# Reshaping a nanobody against glucose-1-phosphate thymidylyltransferase

The starting design was a 116-residue nanobody that lay against bacterial glucose-1-phosphate thymidylyltransferase, using its framework as well as its CDR loops. All structures and outcomes described here were computed, and none was measured.

Target sequence: MLYGSIPAGGLGTRLQPIGFSKELAPVNGRAVIEYLIERLLLAGVDKIFINTAEDKTDLIRYLSTKSIYKDNLIYLVRERRGLLDGIVKPAEFLRSDDELFFGLPDTIWYPATAYQKVRAQKGNLVLGLFDTGTPERFDSVVTDSNNKILSIDVKVAHPKTKWTWAIGKLKVGIVPELVRLAQAQTGTPLFGSAMHAYSIASPSFGVKIEDSSCLDIGEPRDYRIAEQFVHDHAQ

Starting nanobody: QLQLVESGGGLVQAGGSMRLSCAASGSFSSGASGWHRQAPGKQRELVAAIDGGDTAYDDSVKGRFTISRDNTKNTVYLQMNSLKVEDTAVYYCARLDEYGEFRLYWGQGTQVTVSS

Numbering runs sequentially along each chain and follows no antibody scheme. In CDR3, Glu98 formed a salt bridge with target Arg39, and Arg103 formed another with target Glu38. CDR2 lay along target Pro111 to Lys117, while CDR1 reached target Ala234. From the framework, His36 hydrogen-bonded to the backbone of target Leu42, and Arg44 paired with target Asp46.

## Mutant 1

Serine 30 to arginine in CDR1, together with phenylalanine 102 to proline in CDR3, ranked better than the start. The serine had hydrogen-bonded to the backbone of target Ala234; the arginine bonded to that residue backbone to backbone and also packed against it. Pro102 settled on target Ile68, which the phenylalanine had only grazed. Either change could have been responsible, and both entered the current lead.

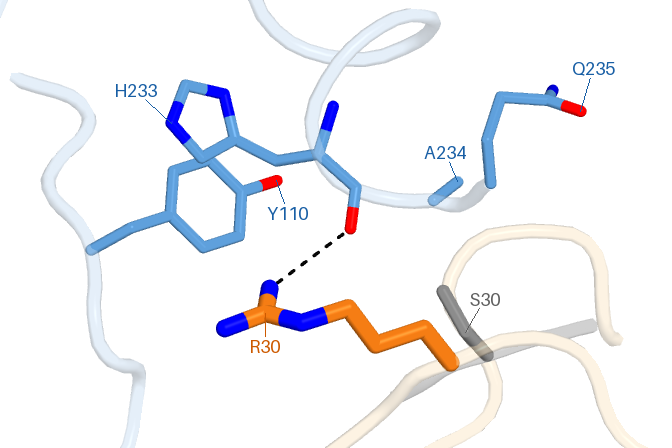
Serine 30 (gray) to arginine (orange), with target Tyr110, His233, Ala234 and Gln235 in blue. Throughout, dashed lines are the polar contacts of just the one model drawn; the text counts only contacts that most of the models share.

## Mutant 2

Alanine 32 to isoleucine in CDR1 was strongly disfavored by the calculation and was dropped. The alanine had rested on target Ala112, and the isoleucine reached Leu42 and Thr113 too. However, CDR2 lost contacts with target Pro111 and Lys117, suggesting that the added bulk disturbed the neighboring loop.

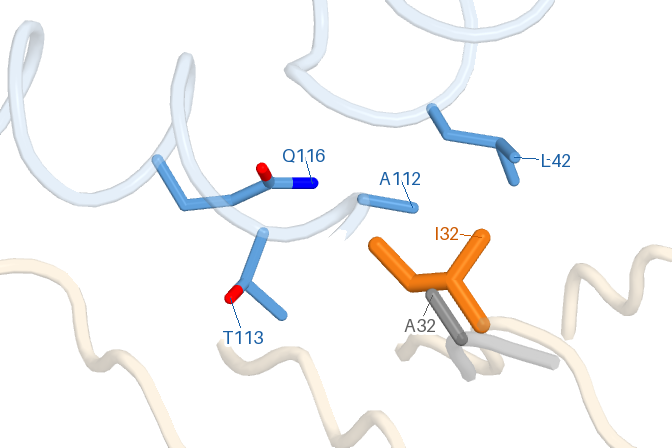
Alanine 32 to isoleucine, beside target Leu42, Ala112, Thr113 and Gln116.

## Mutant 3

With tyrosine 99 to leucine in CDR3, predicted binding was stronger, and the change was kept. Leucine gave up target Asn28 but still packed against His231 and Ala234, while binder Arg30 gained contact with target Gln235. A smaller side chain may have fitted more easily against the target's C-terminal end.

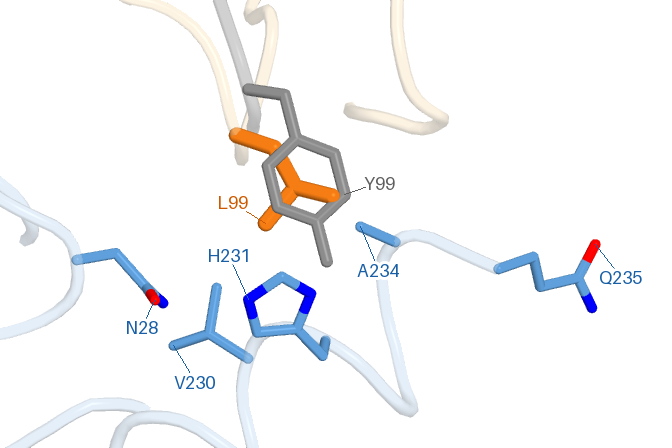
Tyrosine 99 to leucine, with target Asn28, His231, Ala234 and Gln235.

## Mutant 4

Isoleucine 50 to threonine in CDR2 ranked worse than the current lead. Both side chains merely brushed target Thr113, yet binder Arg30, Asp51 and Asp54 each lost a hydrogen bond to the target. The isoleucine, which stayed, may have supported the loops from within the nanobody.

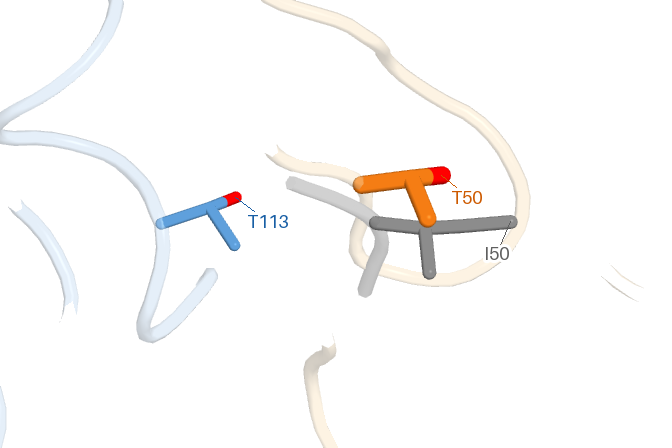
Isoleucine 50 to threonine, near target Thr113.

## Mutant 5

Alanine 56 to phenylalanine in CDR2 was predicted to stabilize the complex and joined the current lead. Both residues packed against target Gln116, but the ring presumably covered more of that helix. Nearby, binder Asp58 gained a salt bridge to target Arg119 and binder Asp51 a hydrogen bond to target Thr113, although binder Arg30 let go of target Ala234.

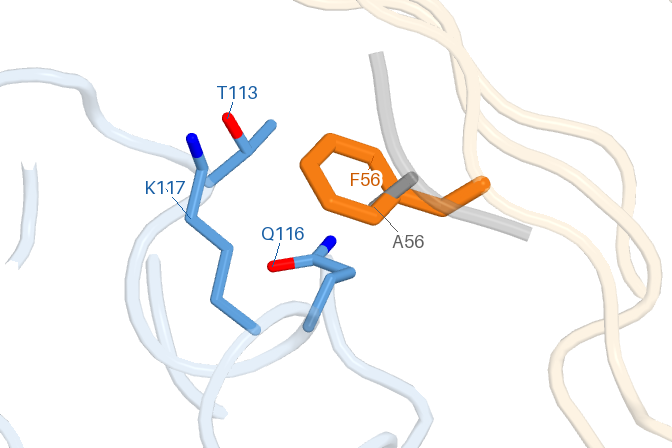
Alanine 56 to phenylalanine, alongside target Thr113, Gln116 and Lys117.

## Mutant 6

Arginine 103 to glutamate in CDR3 was predicted to be very harmful and was discarded. The arginine had paired with target Glu38 and hydrogen-bonded to Tyr35. The glutamate instead bridged to target Arg30 and Arg39, but placed negative charge beside Glu38. Binder Glu98 also lost its hold on target Arg39 and Tyr110, so the new acid probably competed with an existing anchor.

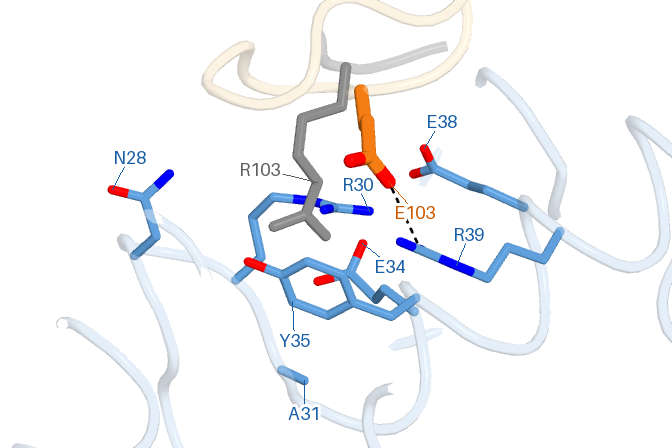
Arginine 103 to glutamate, among target Arg30, Tyr35, Glu38 and Arg39.

## Mutant 7

Predicted binding weakened with phenylalanine 56 to threonine. The threonine still met target Gln116 and added Lys117, but the salt bridge from binder Asp58 to target Arg119 disappeared. Like the earlier comparison with alanine, this suggested that the helix suited a broad ring, and phenylalanine remained.

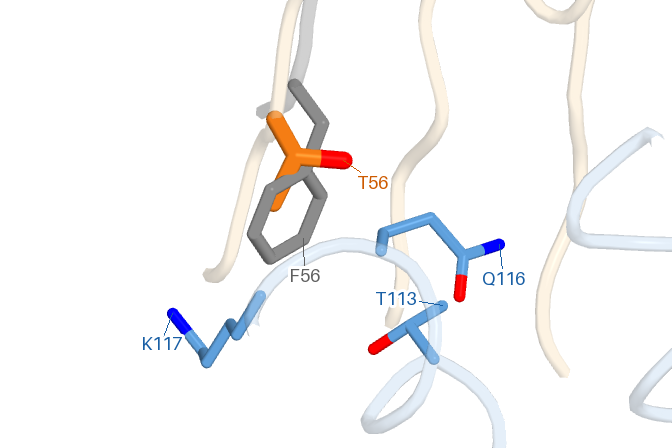
Phenylalanine 56 to threonine, with target Thr113, Gln116 and Lys117.

## Mutant 8

This mutant combined alanine 49 to isoleucine in CDR2 with leucine 99 to phenylalanine and arginine 103 to histidine in CDR3. It ranked about level with the current lead and was not adopted. Ile49 added packing on target Leu42, Phe99 exchanged target His231 for Gln235, and His103 traded the arginine's contacts for a hydrogen bond to target Arg30. New packing may have offset lost salt bridges, but the individual effects could not be separated.

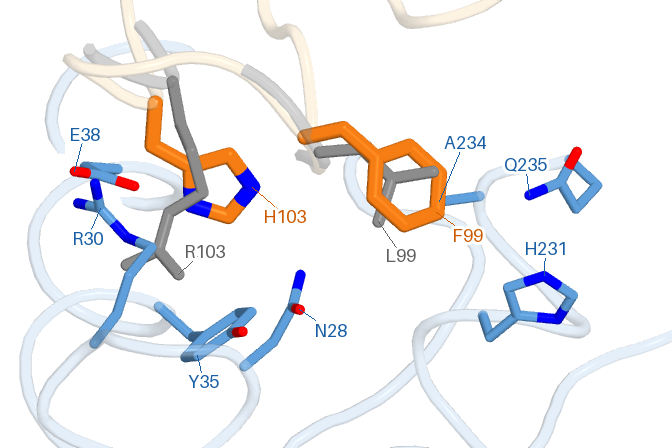
Arginine 103 to histidine and leucine 99 to phenylalanine, with target Arg30, Glu38, His231 and Ala234.

## Mutant 9

Alanine 94 to aspartate, at the base of CDR3, was predicted to destabilize the complex severely. Neither residue made much contact with the target, but the aspartate brought a charge close to target Leu41 and Leu42, and binder His36 lost its hydrogen bond and packing with the latter. Shielding a carboxylate from water in such oily surroundings was probably costly. Alanine was retained.

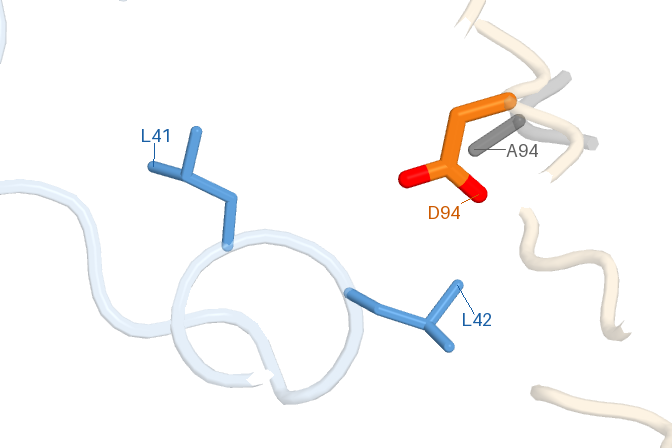
Alanine 94 to aspartate, near target Leu41 and Leu42.

## Mutant 10

Leucine 99 to threonine was predicted to be harmless but no improvement, so leucine stayed. Packing on target His231 and Ala234 largely vanished, as did salt bridges from binder Glu98 and Glu101. The CDR3 backbone found hydrogen bonds to target Asn28 and Arg30, which perhaps compensated.

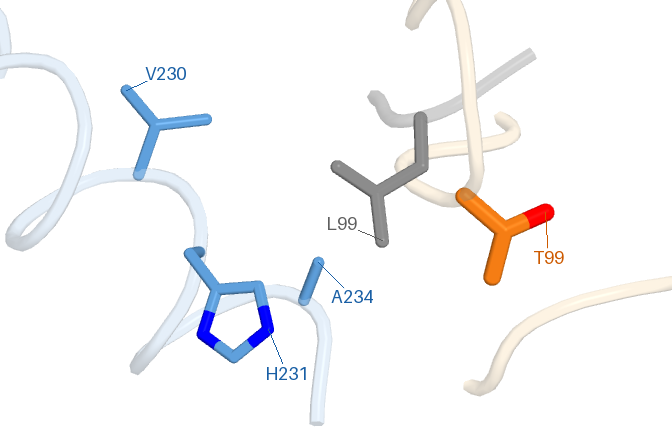
Leucine 99 to threonine, beside target Val230, His231 and Ala234.

## Mutant 11

Threonine 55 to isoleucine in CDR2 came with aspartate 97 to asparagine and arginine 103 to glycine in CDR3. The calculation favored the combination, and all three passed into the current lead. Position 55 had no lasting target contact before or after, and Asn97 only skimmed target Arg30.

Glycine surrendered the salt bridge to target Glu38, but also removed a positive charge from beside target Arg30. Binder Pro102 now packed on that arginine, and binder Leu104 on target Leu42. A more flexible loop may have seated better, though no single change could be credited.

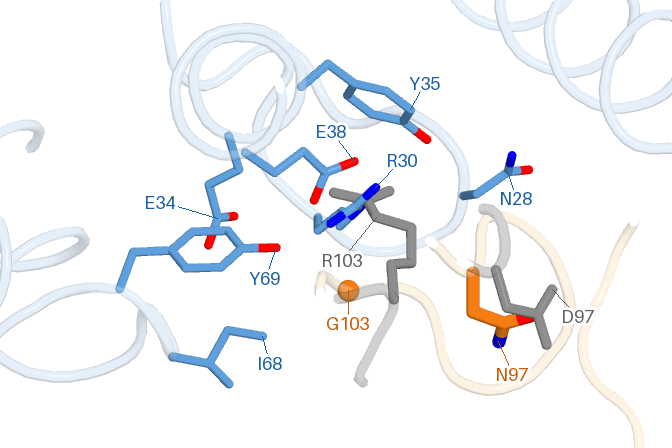
Arginine 103 to glycine and aspartate 97 to asparagine, with target Arg30, Glu38, Ile68 and Tyr69.

## Mutant 12

Arginine 30 to alanine plus phenylalanine 56 to tryptophan left predicted binding essentially unchanged, and neither was kept. Ala30 preserved the arginine's contacts with target Ala234 and Gln235. Trp56 still covered target Gln116 and Arg119, losing Ala120 but hydrogen-bonding to the Gln116 backbone. Either aromatic ring seemed acceptable on this helix.

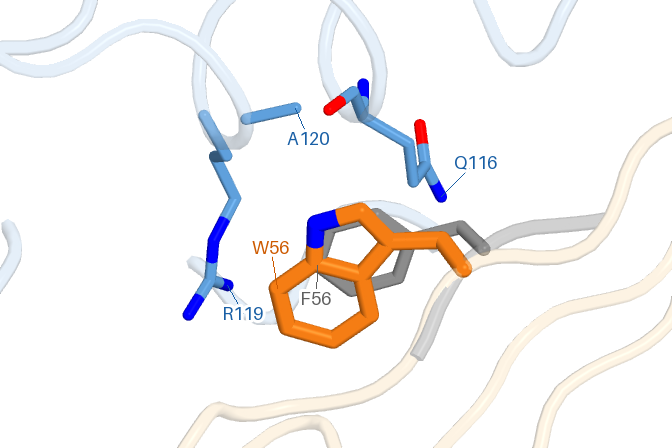
Phenylalanine 56 to tryptophan, alongside target Gln116, Arg119 and Ala120.

## Mutant 13

Returning arginine 30 to serine made no real difference to the ranking, and the current lead stood. The serine lost the backbone bond to target Ala234 and the packing on Gln235, while CDR2 picked up contacts. This hinted that Pro102 had mattered more in the first mutant, although the surrounding sequence had since changed.

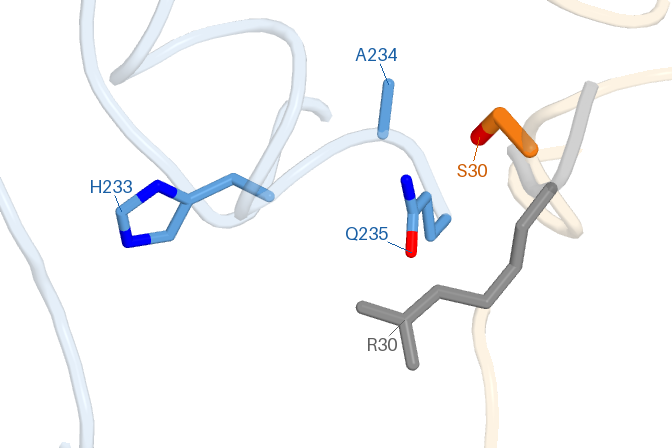
Arginine 30 to serine, near target His233, Ala234 and Gln235.

## Mutant 14

Alanine 32 to arginine ranked far worse and was rejected. The arginine packed on target Thr113, which the alanine had scarcely reached, but backbone hydrogen bonds from binder Arg30 to target Ala234 and from binder Leu104 to target Tyr69 were lost. With both a hydrophobic and a charged replacement disfavored here, size was the likely problem.

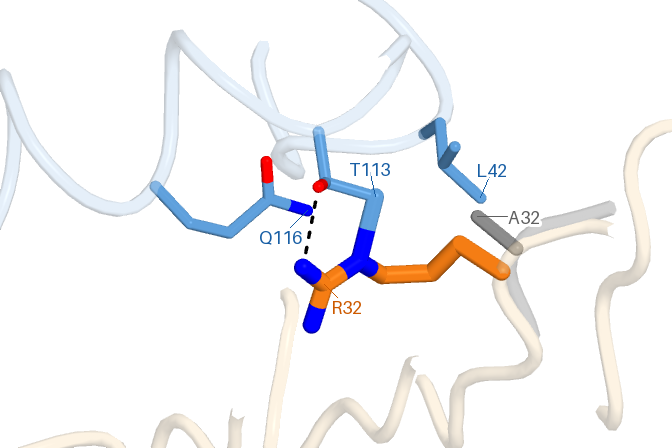
Alanine 32 to arginine, with target Leu42, Thr113 and Gln116.

## Mutant 15

Predicted binding was far weaker after glycine 103 to valine, so glycine stayed. It had sat lightly against target Arg30, Glu38, Ile68 and Tyr69. The mutant could not be placed reliably on the target, leaving no new contacts to explain the result. A branched side chain may have crowded the site or restricted the loop's backbone.

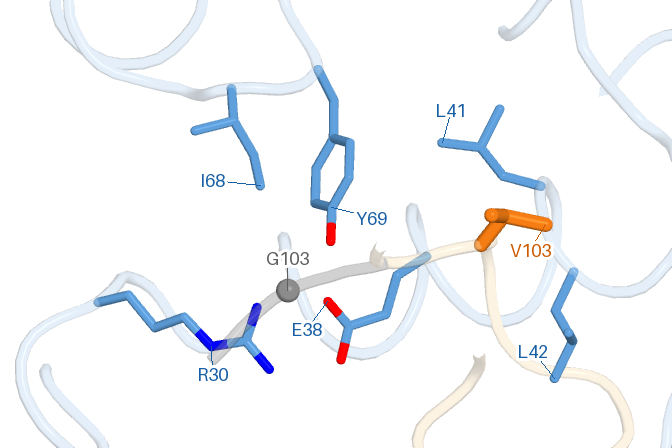
Glycine 103 to valine, overlaid on the earlier design's pose, with target Arg30, Glu38, Ile68 and Tyr69.

## Mutant 16

Arginine 30 to asparagine was neutral in the calculation and was not carried forward. The backbone hydrogen bond to target Ala234 and the packing on Gln235 both persisted, again suggesting that side-chain identity mattered little here.

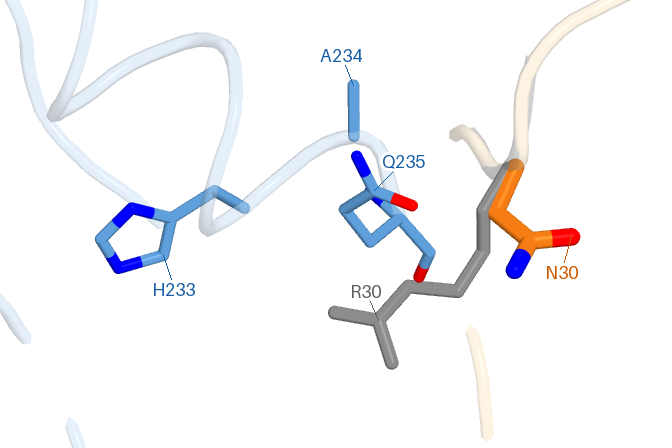
Arginine 30 to asparagine, beside target His233, Ala234 and Gln235.

## The best design and what the target favored

Mutant 11 was the best overall, ranking far better than the start, with a confidently predicted interface. Its new residues were Arg30, Ile55, Phe56, Asn97, Leu99, Pro102 and Gly103.

Final nanobody: QLQLVESGGGLVQAGGSMRLSCAASGSFSRGASGWHRQAPGKQRELVAAIDGGDIFYDDSVKGRFTISRDNTKNTVYLQMNSLKVEDTAVYYCARLNELGEPGLYWGQGTQVTVSS

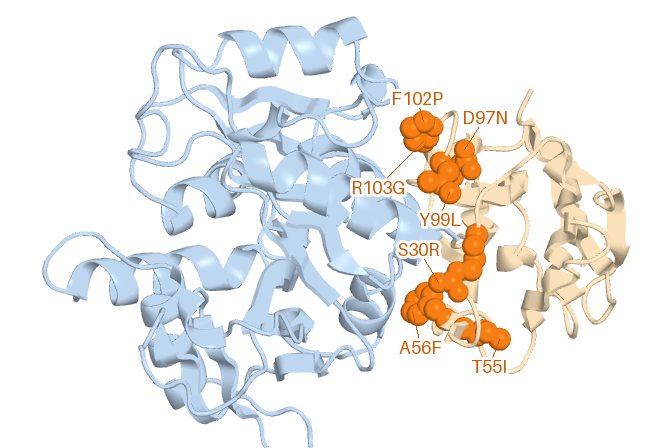
The final complex, with the target pale blue, the nanobody pale orange and the changed side chains as orange spheres.

The predictions favored an aromatic ring at binder position 56, lying over target Gln116, Arg119 and Ala120. Around it, binder Asp54, Asp58 and Asp59 paired with target Lys117, Arg119 and Lys122, respectively. The framework held target Leu42 through His36 and target Asp46 through Arg44. In CDR3, Glu98 engaged target Arg39 and Tyr110, and hydrophobic Leu104 covered target Leu41, Leu42 and Tyr69. Of these positions only 56 was varied, so the case for the others rested on modelled contacts.

The favored CDR3 carried Pro102 and Gly103, each introduced alongside other changes. Leucine outranked tyrosine at binder position 99, where threonine did about as well, and position 30 accepted every residue tried. The predictions argued against bulk at binder position 32, an acid at 94, glutamate or valine at 103, and threonine at 50 or 56. Above all, they favored keeping small the residues close to target Leu42, at positions 32 and 94, where larger side chains cost contacts elsewhere.